# Reading the interface between a minibinder and an HPt domain

Our target was an HPt domain-containing protein from Pseudomonadota.

Target sequence: MATRGRGEQSASLIPTARTATMHPTSNVSPSVVAQFPLQVITTLTELFGTDLQQWRFIVDLFCETVEQDLANLANAIRTADDDTQIVEAAHRIVGSARMLGHQAIGDAARCIERAAQSIGPYQQRVEDMQSALTCLRALASEFRQQASGCPWSDAAVAG

Starting binder sequence: MPSEVLLRRRRELERIFNEFYREFRREAAENGISPAVADQDTSPVARALERSIEILEEAPDDDEEAFEVAKFILRKLAEHALKLLREAVAAARQ

Modelled complex:
Amino acid sequence: MATRGRGEQSASLIPTARTATMHPTSNVSPSVVAQFPLQVITTLTELFGTDLQQWRFIVDLFCETVEQDLANLANAIRTADDDTQIVEAAHRIVGSARMLGHQAIGDAARCIERAAQSIGPYQQRVEDMQSALTCLRALASEFRQQASGCPWSDAAVAG
Amino acid sequence: MPSEVLLRRRRELERIFNEFYREFRREAAENGISPAVADQDTSPVARALERSIEILEEAPDDDEEAFEVAKFILRKLAEHALKLLREAVAAARQ
């Protein structure tokens, strides 16, 4: 069954689990900490400790997921016959933002959801959704820039 | 007082994790990786499971999108952990 070579039990290439969750970012470069909102740093530390390659993975996944949902949301707002697709896309962004701890993105997505569900003239609802979408796009773009400028490899050397 | 919806969602997320964990442990054991190391390497996915459950405890019962996002992220983290294991095993064989 285990016929492959039994090398060292401590396979050093596999990131070790963190147990020092009360020791947040002491081993993470200040330049990485300064890139992201505090709540995002807290979440990444809770999930991965100081393993910046895993931080990079989840941050990249978040950006990709939000970008897709933003495209769906913008399309739904332009073409919607009903508000279901708008609410679904916005709510997926809320969920992703909560998983990462990005409060501002979550709040902006929630504003779109509320506008889509509001009672009032169609033109006013669309204007409110478009205004909130502009804000959400700016926040998502800012986060993507933060992730792209992050010195993931150099920041991991501090230990 | 968890609702029946929350209990079902929780069981489904736990099922996703347990399938991942069994696969990870089997492949790790086949390659001589100790249970202690395997548990350390899967713990981020376990913590993501716990966070997903906490988020769903606050979500309305009809919030299917929160549940789908939780499943998606958990699966992606599980896939990534398995990928890292396989890369480490491949590197060790050189």

All the structures and binding outcomes here were predicted by computer, and none was measured.

## Helix 3 beside target H91 and R92

We began with E65L. The binder's E65 lay against target E88, H91 and R92, forming a salt bridge with R92 but sitting near the like charge of E88. The edit was predicted to be neutral, so the starting binder remained our working design. Leucine still touched E88 and H91 in a shifted pose; perhaps shedding a repulsion offset losing an attraction.

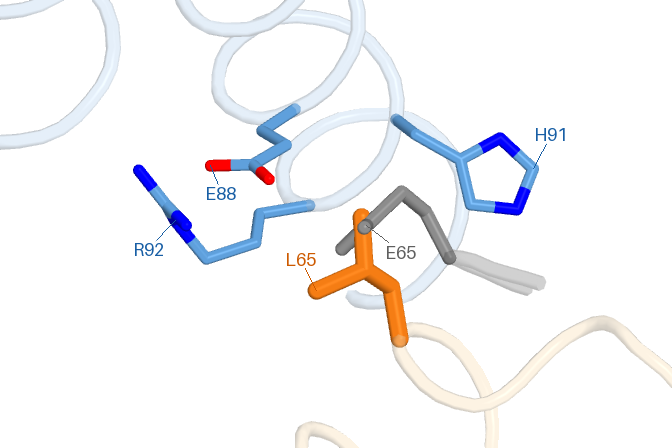
E65L is shown beside target E88, H91 and R92, with the old side chain gray, the new one orange and target residues blue. Each close-up shows one of several predicted models, with close polar atoms joined by dashes; the description keeps to bonds found in a majority of the models.

## Helix 2 along target L47, F48 and M99

Next came I55F, where the binder's isoleucine rested on target R98 and M99. This mutant ranked far worse and was dropped. The binder took a different pose, with phenylalanine making no stable contact, which suggested that the ring did not fit the original space.

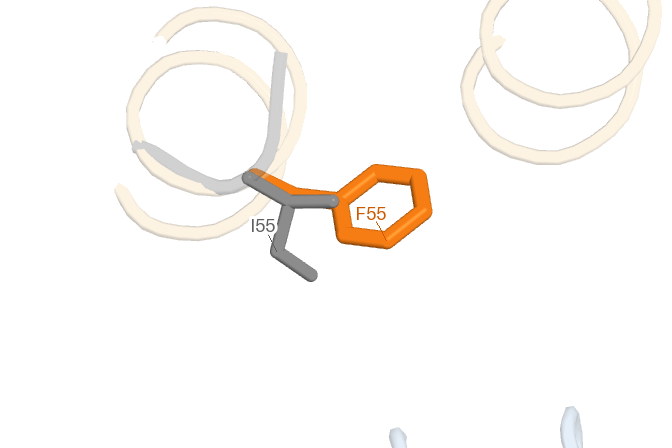
I55F is shown with the old binder laid onto the new pose.

P44N replaced a binder proline that leaned on target F48. The mutant was predicted to bind much more weakly, and proline stayed. No reliable pose emerged, so we could only suspect that a polar amide was a poor partner for the aromatic ring.

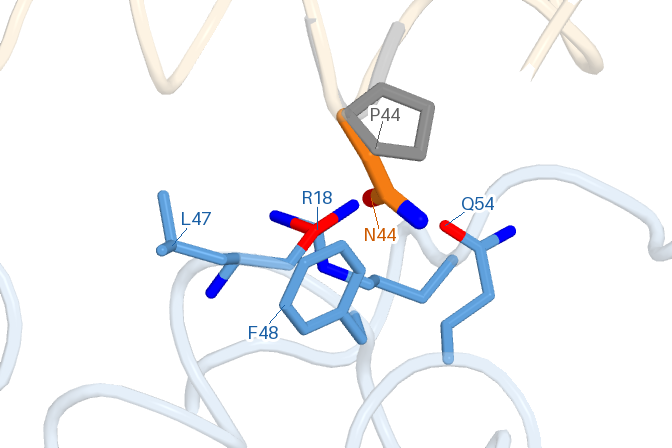
P44N is overlaid on the earlier pose, near target R18, L47, F48 and Q54.

One turn along, A48V changed an alanine that only grazed target L47 and M99. The modelled interface improved, and A48V entered the working design. Valine met target L47, F48 and M99, while a shift in pose brought binder R51 against L47. The extra methyl groups probably filled a hydrophobic gap.

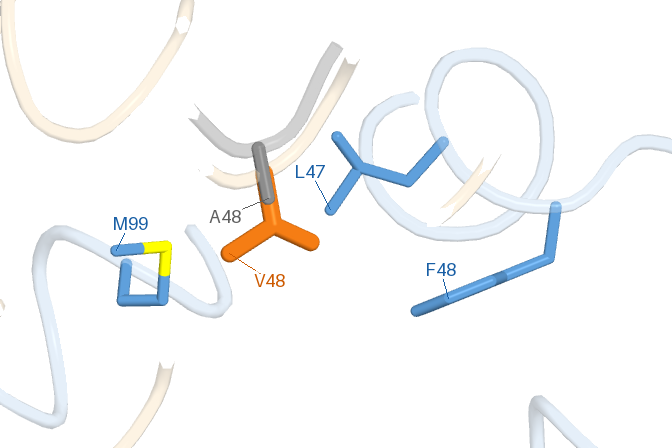
A48V appears with target L47, F48 and M99.

## Helix 3 across target F57 and L61

In H80F, the edited histidine had touched just target F57. The mutant came out ahead in the prediction and became the working design. Phenylalanine reached target Q53 and Q54 as well, and as the pose shifted, binder R47 and the backbone of binder I55 gained hydrogen bonds to the target. Either the broader packing or the repositioning could have helped.

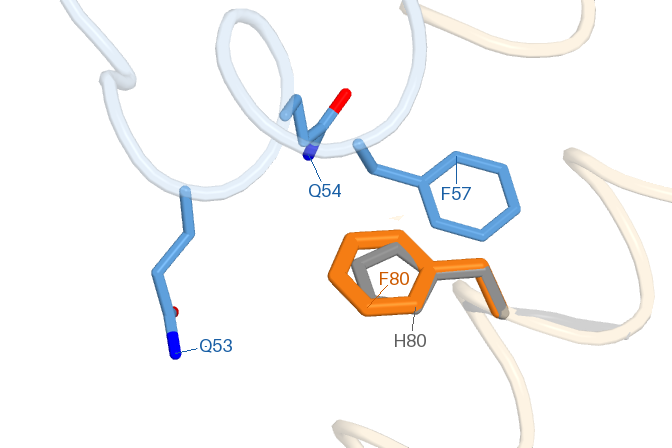
H80F is drawn with target Q53, Q54 and F57, the old binder laid onto the new pose.

F72L+K76L altered two binder residues lying on target L61, with K76 also touching target F57. The pair was predicted to be strongly deleterious and was set aside. The binder could not be placed with confidence. Leucine may have lacked the ring's breadth or the lysine's reach, but we could not blame either edit alone.

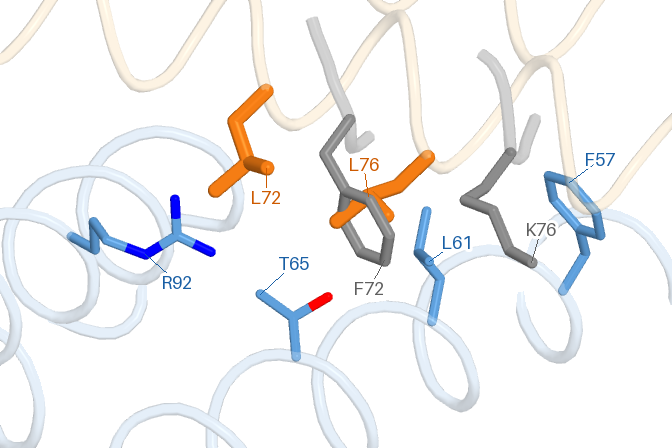
F72L+K76L is shown near target F57, L61, T65 and R92.

In A66T+I73F, the alanine had no steady partner and the isoleucine touched target M99. This mutant was predicted to bind more tightly, and both edits were carried forward. Threonine hydrogen-bonded to target H91, while phenylalanine nestled among target I58, L61, F62, S96 and M99. The pose shifted, costing binder V48 its M99 contact and binder I55 its hydrogen bond. Filling a largely hydrophobic hollow and adding a polar contact plausibly outweighed those losses, though each edit's share was unknown.

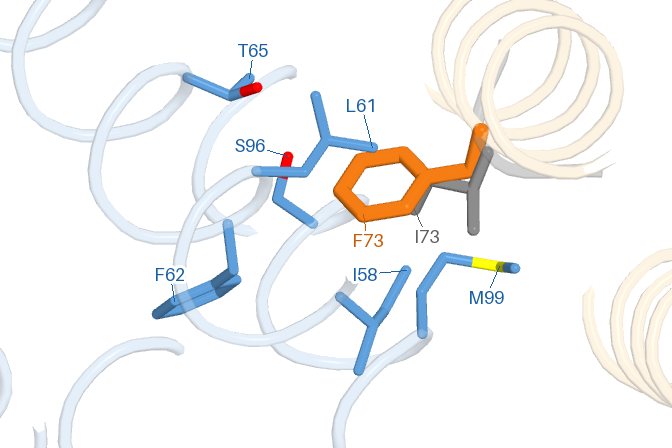
I73F is shown amid target I58, L61, F62, T65, S96 and M99.

## Around target R92 and R98, and the acidic residues of helix 2

E58M+F72Q changed the binder's salt-bridge partner for target R98, along with the ring on target L61. The modelled interface deteriorated sharply, and neither edit was kept. Methionine found no lasting contact, although binder D63 now paired with R98; glutamine hydrogen-bonded to target T65 and R92. Binder V69 and F73 also lost some packing. The new polar contacts apparently could not repay these losses, and again the two edits could not be separated.

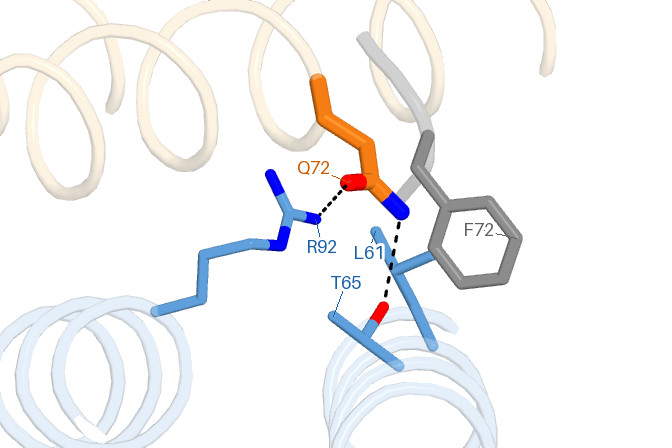
F72Q appears beside target L61, T65 and R92.

E65P returned us to the glutamate against target E88, H91 and R92. The mutant ranked about level with the working design, which stood. Proline touched all three in a shifted pose, without the salt bridge. As with leucine, the charge here seemed dispensable.

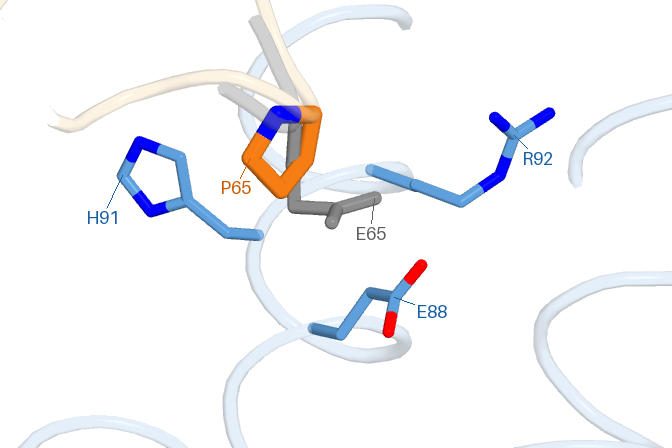
E65P is drawn with target E88, H91 and R92.

E50M edited a binder glutamate with no consistent target contact. It was predicted to be neutral and was not adopted. The pose shifted, but methionine found no partner either, which likely explained the result.

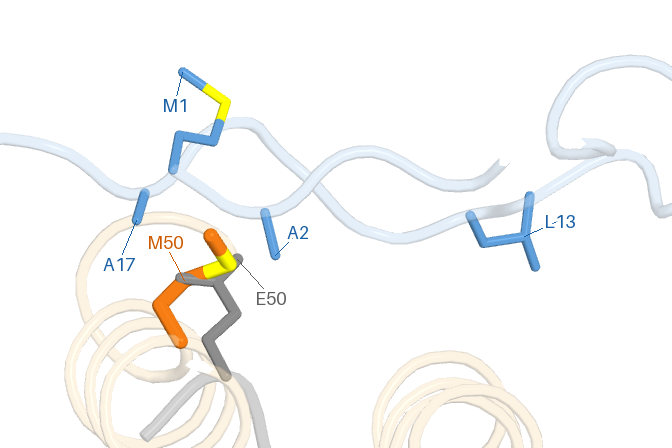
E50M is shown with target M1, A2, L13 and A17.

E58D shortened the side chain that paired with target R98. Predicted binding hardly changed, so glutamate stayed. Aspartate preserved the salt bridge, suggesting that either length could deliver the charge.

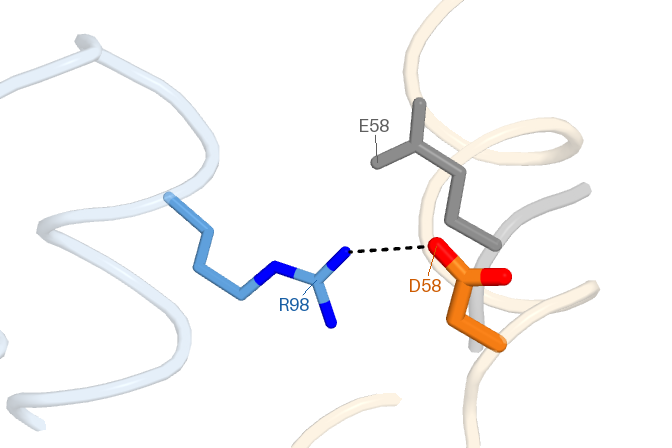
E58D appears with target R98.

## The edges near target Q54 and T43, and the binder's periphery

F80H restored histidine where the binder's ring touched target Q53, Q54 and F57. The mutant came out about even in the prediction, and we kept F80. Histidine again touched only F57, in a shifted pose. Phenylalanine's earlier advantage may have faded once A66T+I73F was present; its contacts alone did not explain the difference.

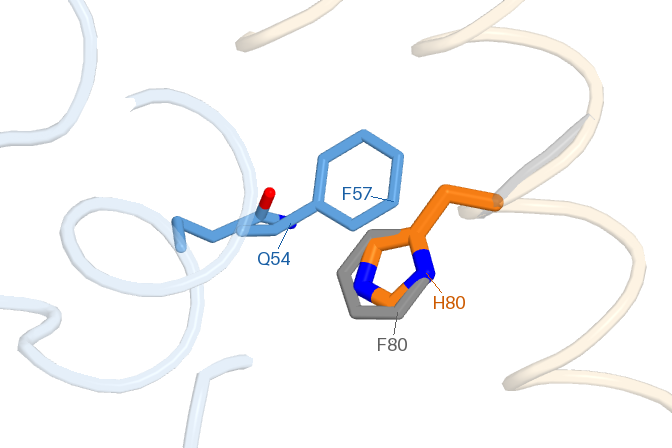
F80H is shown by target Q54 and F57, the old binder laid onto the new pose.

D39S changed a helix 2 aspartate that had no steady hold on the target. The ranking barely moved, and the working design was unchanged. Serine was equally unengaged, so this position probably lay outside the interface.

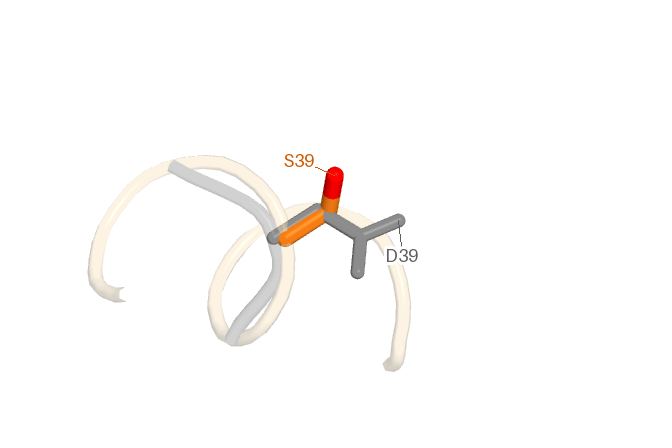
D39S is drawn with the old binder superimposed on the new pose.

N18D+F80R combined a helix 1 position lacking stable target contact with the ring on target Q53, Q54 and F57. Together they were predicted to be neutral, and neither was retained. Aspartate gained no partner. Arginine lay against Q54 and F57 and hydrogen-bonded to Q54 and the Q53 backbone, plausibly standing in for the ring.

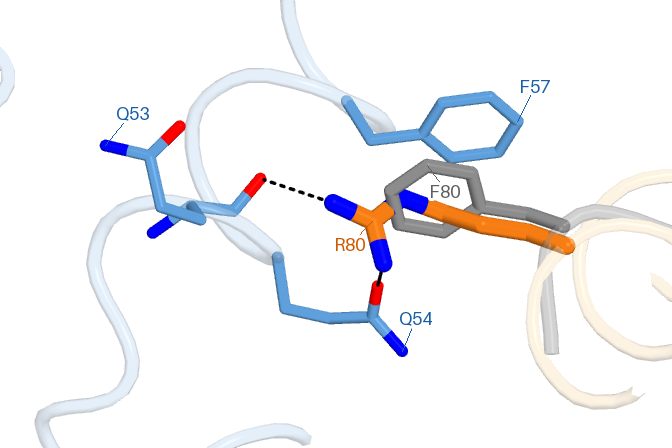
F80R appears with target Q53, Q54 and F57.

In Y21F+R51H, the tyrosine had no regular target partner, whereas the arginine touched target T43 and L47 and hydrogen-bonded to the backbone of target R98 and M99. The modelled interface held about steady, and the working design stayed. Phenylalanine remained unengaged. Histidine packed against L47 and M99 and kept the bond to the M99 backbone, which may have sufficed.

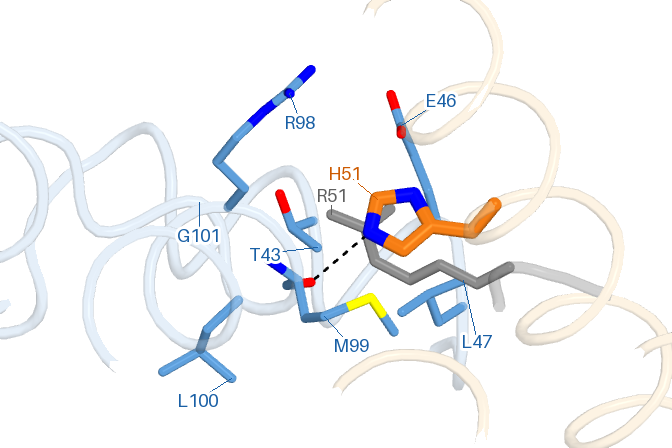
R51H is shown among target T43, E46, L47, R98, M99, L100 and G101.

F80L put leucine in place of the ring against target Q53, Q54 and F57. The mutant ranked worse and was discarded. Leucine touched only F57, but so had the tolerated histidine, so lost reach was not the whole explanation. Perhaps the flat groups of phenylalanine, histidine and arginine suited F57 better than a branched aliphatic chain did.

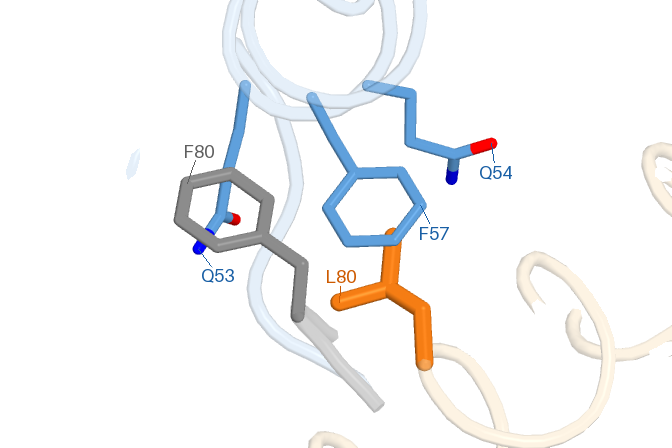
F80L is drawn beside target Q53, Q54 and F57.

## The whole interface

The best design overall was A48V+A66T+I73F+H80F. It ranked far better than the start, and its interface was predicted with confidence.

Final binder sequence: MPSEVLLRRRRELERIFNEFYREFRREAAENGISPAVADQDTSPVARVLERSIEILEEAPDDDEETFEVAKFFLRKLAEFALKLLREAVAAARQ

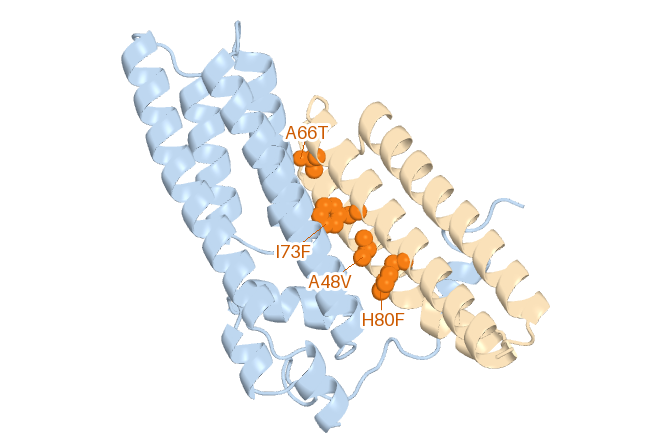
The final complex shows the target in pale blue and the binder in pale orange, with side chains that differ from the start as orange spheres.

So what did this target want? The predictions favored hydrophobic packing from two binder helices. On helix 2, that meant compact side chains: P44 and V48 against the target's L47 and F48 patch, and I55 against target R98 and M99. On helix 3, it meant F72 and K76 on target L61, a flat side chain at 80 on target F57, and aromatic F73 between target I58 and M99, tested only together with T66 bonding to target H91.

Around that core, the predictions accepted either acid at binder position 58 opposite target R98, and arginine or histidine at 51 bonding to the target backbone. Edits at binder positions 18, 21, 39, 50 and 65 made little difference. The predictions argued against a bulky ring at 55, asparagine at 44 and leucine at 80, and against both paired edits that removed the ring at 72.